# Side-chain choices in a minibinder against a cell wall assembly protein

The surface this binder covers, on a cell wall assembly protein from Bacillales, has an aromatic patch formed largely by helices. Beside it lie loops rich in glycine and acidic residues, with backbone groups open to hydrogen bonding.

Target sequence: MWKEFISSISKDYLFKEPVINSELTQITAELKVELPEELLELLKETNGVFDNYGCPLIWSTSQIVKENLYFRNEVEFKDIYMPFDHLLFFSDAGNGDLFGYRILNGCIQNDDIYVWNHEDDSRKWIAPSLEAFIKGWATGEISV

Starting 64-residue minibinder: VRERLSDRDYAALKWYAGMLVDYGGANEPSIREYARRFSNFLGGRVSEDEIFEELEELVEEVQQ

Here is the predicted structure of the unmutated complex.
């Protein structure tokens, strides 16, 4: 179970109510992509995972919709970054860098996690799955 | 502070200000925590207190 797994890493994470279907359909409608199974299963247990300060480990569905649209549509970014249409972001590092899945042909086709580096616009692999990402990021084994 | 941040770093800070306002994080503990994280990633080139003050100003601008 995702909540047990995350709690085993740290007791300081706070959970939210499970996602409801309308929130999931909003992601598909707005972002034109189906969520990968791992992230969907997590959101069915808790719609976001946050610390005591409200800093996210995993964004809520409303954040996923809003922030992915922000990065895809922000005019200021079109002059300084490559397009973001090929990424689905679900978390941030706290320094401007974002974590996400790669979208190919409108689909997320594997479980690989990438980091977008805001300083150099690189899109680099960092974990083979959401589970590996959460474990590595929350423990500090993955850093940016 | 602005002159010690690249355009890309500043854009990230502006984005955080918007996000904090949108999701109920426009409060001192939350702003302080993001400032701490941001300063740490800068290797302390801009201090936590300096980032905190800049982030507070940006949050206020978003709320106007």
């Amino acid at each position: 179970m995702w909540k047990e797994f995350i709690s085993s890493i740290s007791k300081d994470y706070l959970f939210k109510e499970p996602v409801i279907n309308s929130e999931l359909t909003q992601i598909t409608a707005e972002l034109k992509v189906e969520l990968p199974e791992e992230l969907l299963e997590l959101l069915k247990e808790t719609n976001g995972v946050f610390d005591n300060y409200g800093c996210p480990l995993i964004w809520s569905t409303s954040q996923i919709v809003k922030e992915n649209l922000y990065f895809r549509n922000e005019v200021e970014f079109k002059d300084i970054y490559m397009p973001f249409d090929h990424l689905l972001f679900f978390s941030d590092a706290g320094n401007g860098d974002l974590f996400g899945y790669r979208i190919l042909n409108g689909c997320i086709q594997n479980d690989d996690i990438y980091v977008w580096n805001h300083e150099d616009d690189s899109r680099k692999w960092i974990a083979p799955s959401l589970e590996a990402f959460i474990k590595g990021w929350a423990t500090g084994e993955i850093s940016v | 502070v602005r002159e010690r941040l690249s355009d890309r770093d500043y854009a990230a800070l502006k984005w955080y200000a918007g996000m904090l306002v949108d999701y109920g994080g426009a409060n001192e503990p939350s702003i302080r925590e993001y400032a701490r994280r941001f300063s740490n990633f800068l290797g302390g080139r801009v201090s936590e207190d300096e980032i905190f003050e800049e982030l507070e100003e940006l949050v206020e601008e978003v709320q106007q």

The binder's first helix sets Trp15 against the target's Trp59, Tyr70 and Phe71, and its early turns reach target residues Ile80, Tyr81, His118 and Glu119. Its second helix crosses the target loops around Tyr53 and Gly94. All structures and binding changes here are computed, not measured. Each variant is compared with the template, the best design up to that point.

## 1. Gly25→Leu + Phe38→Lys

With Gly25→Leu + Phe38→Lys, predicted binding is stronger. In a binder loop, Leu25 rests on target Gly54, where glycine has no lasting contact. In the second helix, Lys38 keeps phenylalanine's contact with target Asn95 and adds hydrogen bonds to that residue's backbone and to target His118. Either substitution could account for the gain, and both enter the template.

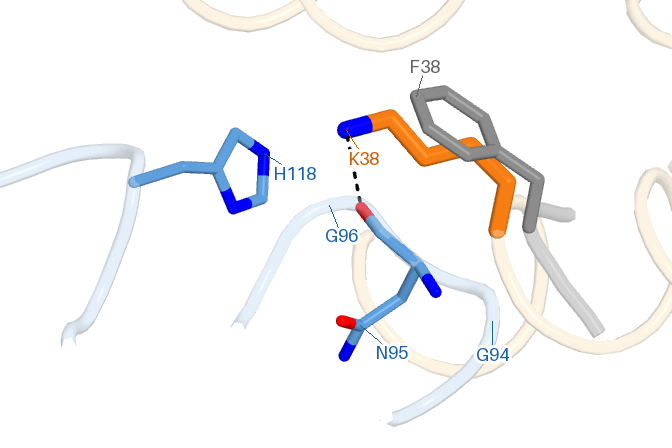
Phe38→Lys, with the old side chain in gray, the new one in orange and target Gly94, Asn95, Gly96 and His118 in blue. The close-ups each come from a single predicted structure, whose polar contacts are dashed; the text follows the consensus of the predictions, so the two can differ.

## 2. Lys38→Gln

Lys38→Gln leaves predicted binding about the same. Glutamine preserves the packing and backbone hydrogen bond at target Asn95 but gives up the bond to target His118. Neither that bond nor the positive charge appears essential. The template keeps Lys38.

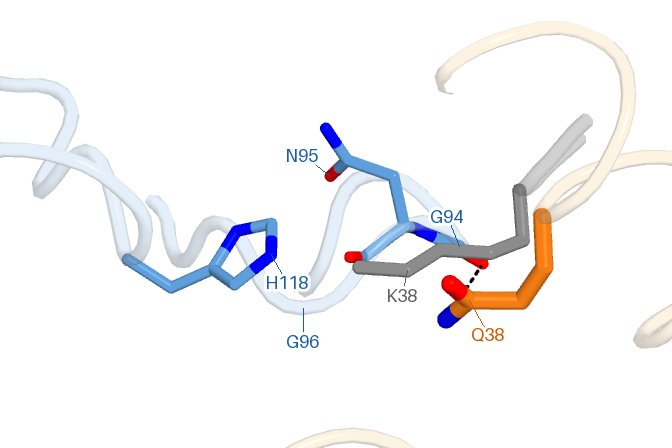
Lys38→Gln beside target Asn95 and His118.

## 3. Trp15→Arg + Glu33→Phe

Predicted binding is far weaker for Trp15→Arg + Glu33→Phe. In the template, Trp15 fills the aromatic patch and hydrogen-bonds to target Glu67, while Glu33, in the second helix, lies against target Tyr53 and Cys55. The variant cannot be placed reliably. Trading a broad ring for a charge in hydrophobic surroundings is plausibly costly, but the two effects cannot be separated.

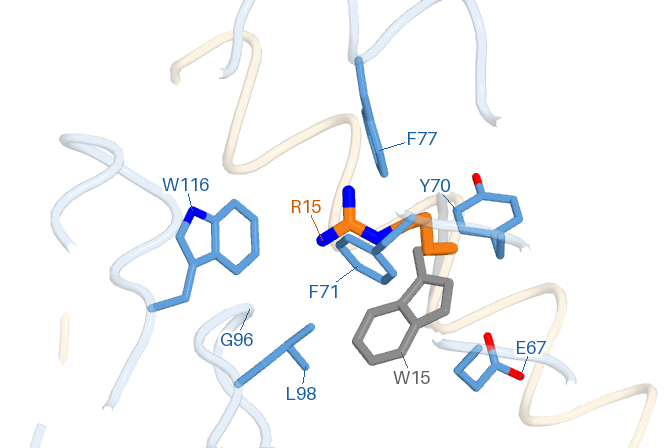
Trp15→Arg, laid onto the template's pose, among target Glu67, Tyr70, Phe71 and Leu98.

## 4. Met19→Ile + Glu33→Lys

Met19→Ile + Glu33→Lys makes predicted binding much weaker. The template's Met19, in the first helix, touches target Glu67, and its Glu33 sits near the like charge of target Asp51. Lysine might seem a natural partner for that aspartate, but the modelled complex is too uncertain to show what either new residue does.

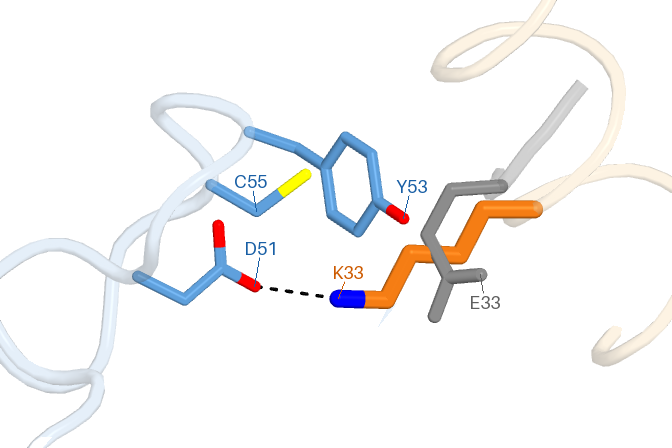
Glu33→Lys with target Asp51, Tyr53 and Cys55.

## 5. Asp9→Tyr

Asp9→Tyr sharply weakens predicted binding. Asp9, in the binder's first helix, hydrogen-bonds to target His118 and lies against the similarly charged target Glu119. Tyrosine removes the charge, yet no dependable binding arrangement emerges. Its ring may be too bulky for this spot.

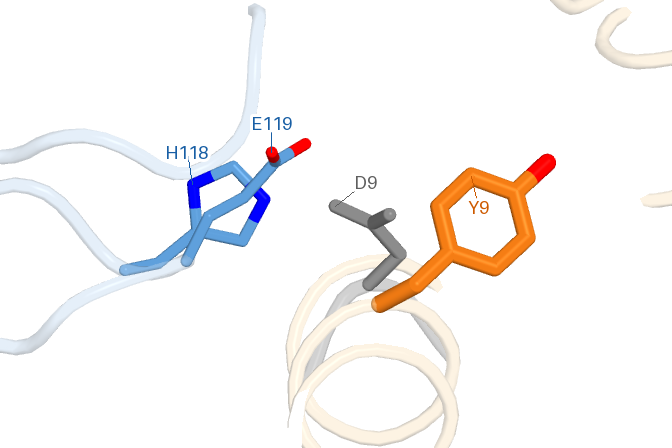
Asp9→Tyr near target His118 and Glu119.

## 6. Arg8→Trp

With Arg8→Trp, predicted binding is far weaker. From the binder's first helix, arginine runs along target Ile80, Tyr81, His118 and Glu119, hydrogen-bonding to the backbones of Ile80 and Glu119. Tryptophan retains much of the packing but loses Ile80 and the hydrogen bonds. A rigid ring probably cannot bridge these loops as arginine's long, donor-rich side chain does.

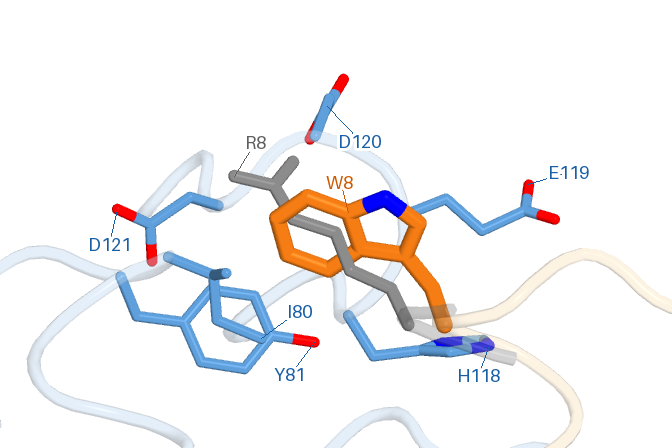
Arg8→Trp among target Ile80, Tyr81, His118 and Glu119.

## 7. Glu33→His

Glu33→His gives weaker predicted binding. Histidine still meets target Tyr53 but leaves Cys55, and the binder's nearby Arg37 loses its salt bridge to target Asp51. Glutamate may help position that arginine, which could outweigh its own repulsion from the aspartate.

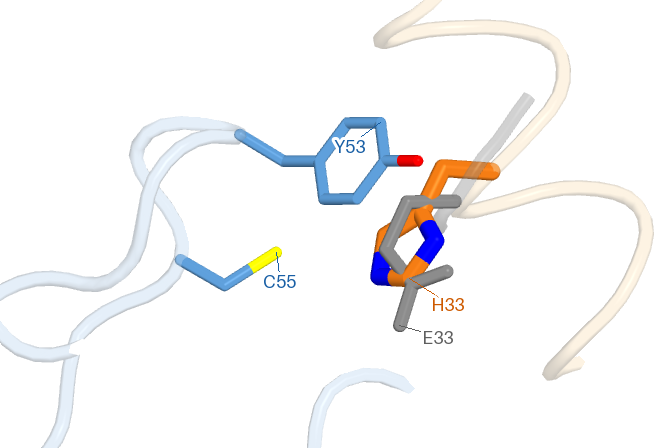
Glu33→His next to target Tyr53 and Cys55.

## 8. Asp9→Ser

Predicted binding becomes much stronger with Asp9→Ser. Serine only grazes target His118 and Glu119, but the like-charge pairing is gone, and binder Ser6 now hydrogen-bonds to target Glu119. Elsewhere, binder Ala11 reaches target Phe77, while binder Tyr16 lets go of target Asp92. Taken with the tyrosine variant, this suggests that position 9 suits a residue both small and uncharged. Ser9 joins the template.

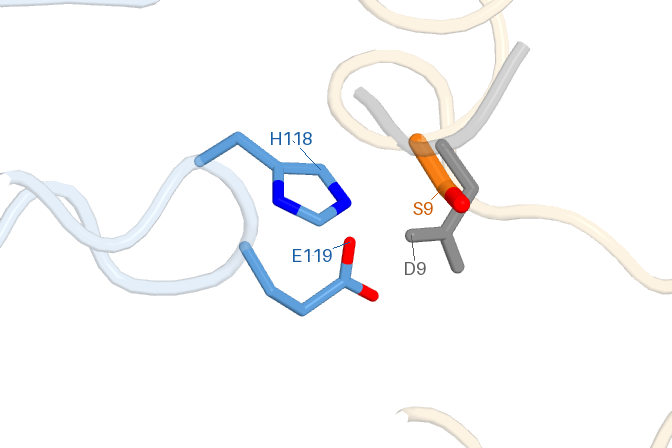
Asp9→Ser beside target His118 and Glu119.

## 9. Arg8→Phe

Arg8→Phe greatly weakens predicted binding. Phenylalanine covers target Ile80, Tyr81 and Glu119 just as arginine does, but its ring cannot donate hydrogen bonds to the backbone. The salt bridge from binder Lys14 to target Glu76 also disappears. As with tryptophan, packing alone seems insufficient here.

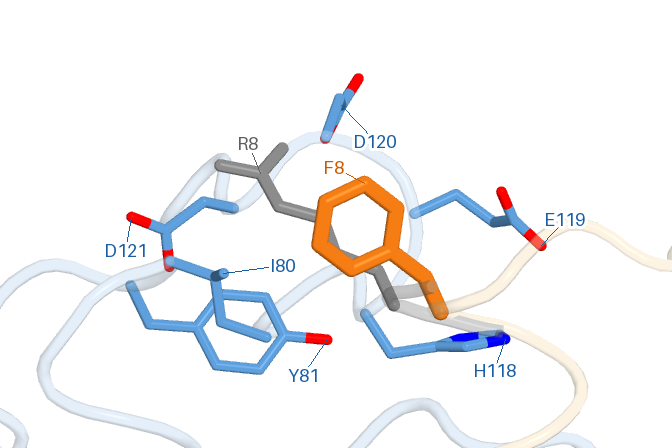
Arg8→Phe with target Ile80, Tyr81 and Glu119.

## 10. Tyr34→His

Tyr34→His strengthens predicted binding. In the second helix, tyrosine contacts target Gly94 and Asn95, whereas histidine contacts only Gly94. Binder Tyr16 regains hydrogen bonds to target Asp92 and Gly94, although other first-helix contacts lapse. The smaller ring may fit this loop more easily, but the contacts do not settle the cause. His34 is carried forward.

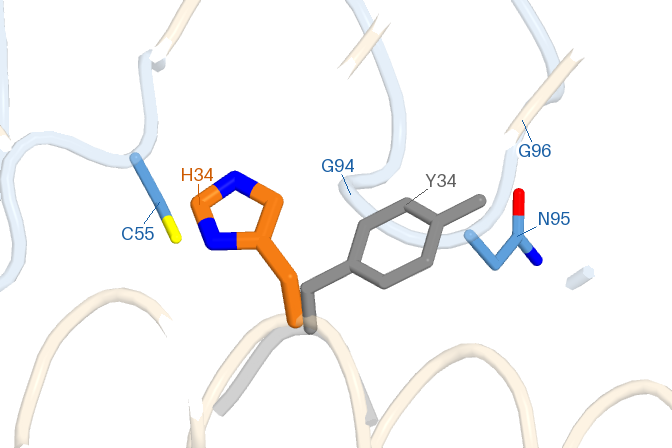
Tyr34→His near target Cys55, Gly94 and Asn95.

## 11. Ala11→His

Predicted binding is essentially unchanged by Ala11→His. Alanine, in the first helix, hardly reaches target Glu76, Phe77 and Ile80. Histidine lies against them and hydrogen-bonds to Glu76, but the cost of taking a polar ring out of water may cancel the benefit. Ala11 stays in the template.

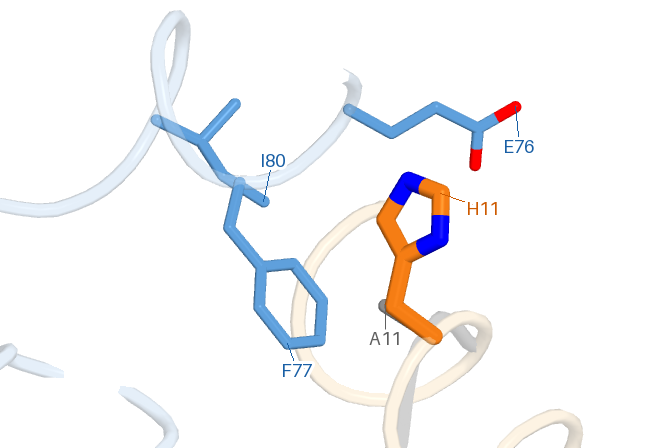
Ala11→His facing target Glu76, Phe77 and Ile80.

## 12. Glu33→Gln

With Glu33→Gln, predicted binding is weaker. Glutamine keeps the contact with target Tyr53, adds one with Cys55 and hydrogen-bonds to Asp51. However, binder Arg37 loses its salt bridge to that aspartate, as it does with His33. The new bond may be a poor exchange for the charged pair.

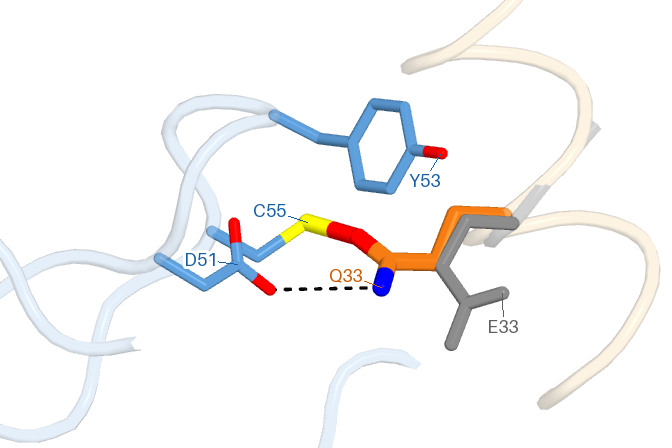
Glu33→Gln among target Asp51, Tyr53 and Cys55.

## 13. Glu33→Asp

Glu33→Asp also weakens predicted binding. The charge is preserved, but the shorter side chain loses target Tyr53 and only brushes Cys55. Binder Tyr16 also loses hydrogen bonds to the backbone of target Asn95 and Gly96. Position 33 appears to need glutamate's reach as well as its charge.

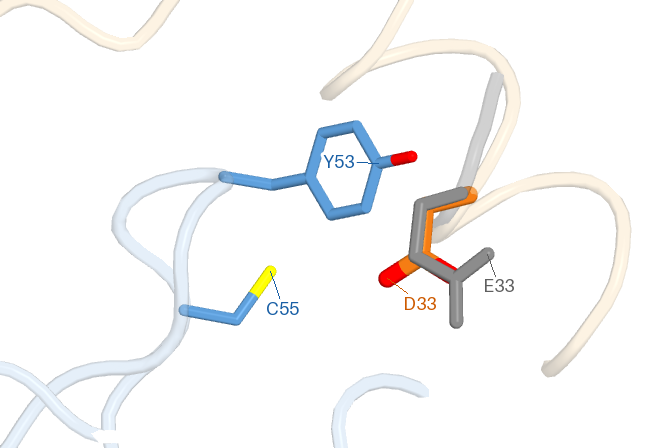
Glu33→Asp beside target Tyr53 and Cys55.

## 14. Arg8→Trp + Arg37→Ile

Arg8→Trp + Arg37→Ile leaves predicted binding far weaker. The template's Arg37 pairs with target Asp51, hydrogen-bonds to the backbone of target Ala93 and lies across the neighbouring loops. Isoleucine cannot supply those polar interactions, and the variant has no trustworthy placement. Because Arg8→Trp is already very damaging alone, the cost of Ile37 remains unknown.

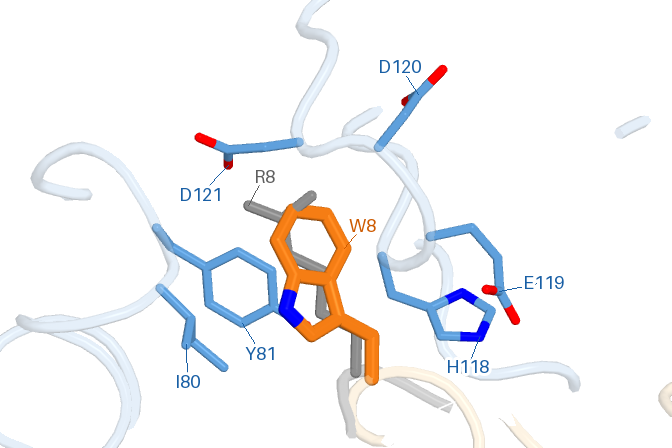
Arg8→Trp with target Ile80, Tyr81 and the stretch from His118 to Asp121.

## 15. Phe41→Gln

Phe41→Gln makes little difference to predicted binding. Phenylalanine, in the second helix, spreads over target Asn95, Asn117, His118 and Glu119, while glutamine keeps only Asn95 and His118. This polar surface apparently does not require an aromatic partner. The template retains Phe41.

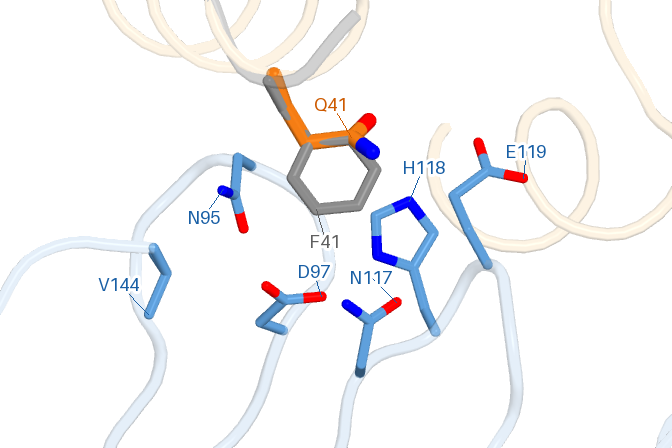
Phe41→Gln near target Asn95, Asn117, His118 and Glu119.

## 16. Ser30→Phe

Predicted binding is weaker with Ser30→Phe. Serine, early in the second helix, hydrogen-bonds to the backbone of target Tyr53. Phenylalanine replaces that bond with packing against target Tyr53 and Gly54. Binder Glu33 loses its contact with the tyrosine and binder Arg37 its salt bridge, so the ring may also be crowding its neighbours.

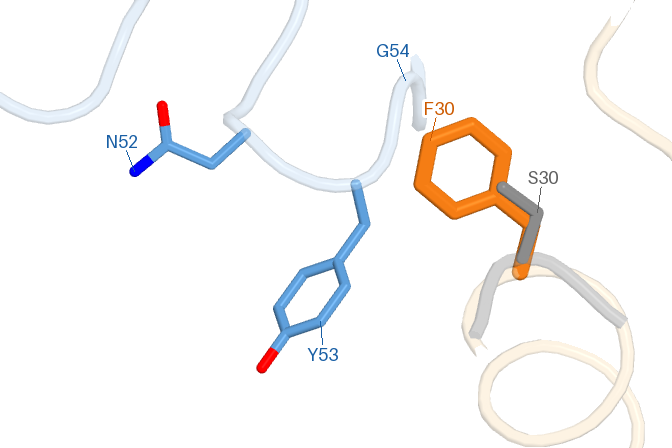
Ser30→Phe beside target Asn52, Tyr53 and Gly54.

## 17. Arg8→Ser + Leu25→Asn

Arg8→Ser + Leu25→Asn yields weaker predicted binding. Serine gives up arginine's contacts, hydrogen-bonding instead to target Tyr81 and the backbone of target His118. Asparagine scarcely meets target Gly54, on which leucine rests. Either loss could matter. The decline is milder than with aromatic residues at position 8, perhaps because serine still offers polar contacts.

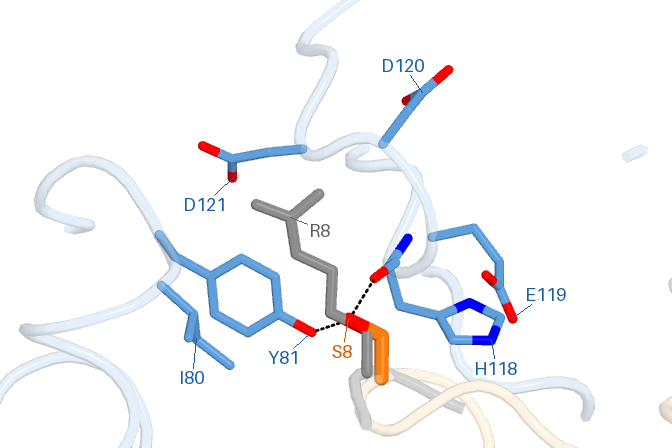
Arg8→Ser among target Ile80, Tyr81, His118 and Glu119.

## 18. Tyr16→Ile

With Tyr16→Ile, predicted binding is stronger. Tyrosine, in the first helix, hydrogen-bonds to target Asp92 and the backbone from Gly94 to Gly96, whereas isoleucine simply leans on target Asn95. Binder Lys38 also loses a salt bridge to target Glu119. These contacts do not explain the gain, though burying tyrosine's hydroxyl may cost more than its bonds repay. Ile16 enters the template.

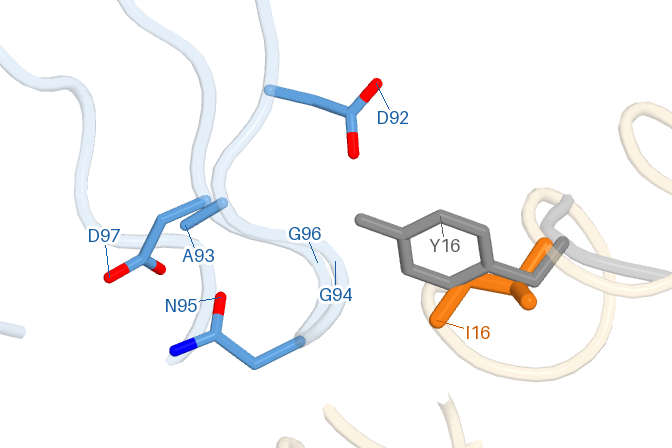
Tyr16→Ile alongside the target segment from Asp92 to Asp97.

## What this target wants from a binder

The best design of the series carries Asp9→Ser + Tyr16→Ile + Gly25→Leu + Tyr34→His + Phe38→Lys. Its predicted binding is far stronger than that of the start, and its interface is modelled with confidence.

Final sequence: VRERLSDRSYAALKWIAGMLVDYGLANEPSIREHARRKSNFLGGRVSEDEIFEELEELVEEVQQ

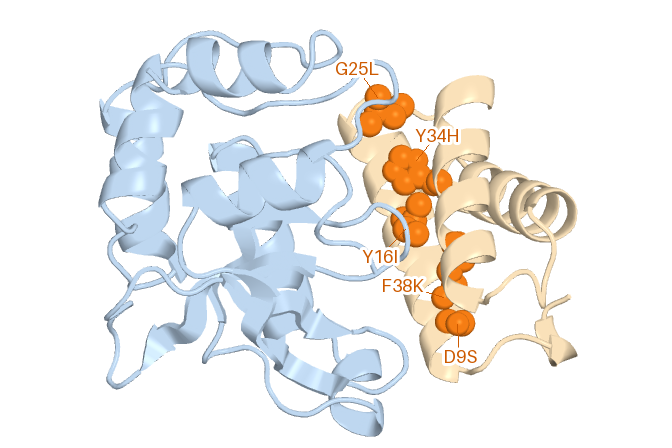
The whole final complex, with the target in pale blue, the binder in pale orange and the side chains that differ from the start as orange spheres.

On the binder's first helix, the predictions favor arginine at position 8, bridging the backbones of target Ile80 and Glu119, followed by a small, neutral residue at position 9. Binder Trp15 occupies the aromatic patch, although no variant tests it alone. At position 16, compact, hydrophobic isoleucine is preferred to tyrosine.

On the second helix, they favor a small hydrogen-bonding residue at position 30, glutamate at 33 against target Tyr53, and histidine over tyrosine at 34. The salt bridge from binder Arg37 to target Asp51 seems worth protecting, since its loss repeatedly accompanies weaker predicted binding. Binder Leu25 and Lys38 help when introduced together, while positions 38 and 41 tolerate glutamine and position 11 tolerates histidine.

The predictions disfavor aromatic rings at binder positions 8, 9 and 30, a negative charge beside target Glu119, and even conservative replacements for binder Glu33. On this surface, added contacts are no guarantee of a predicted gain, so each side chain is best judged together with what happens to its neighbours.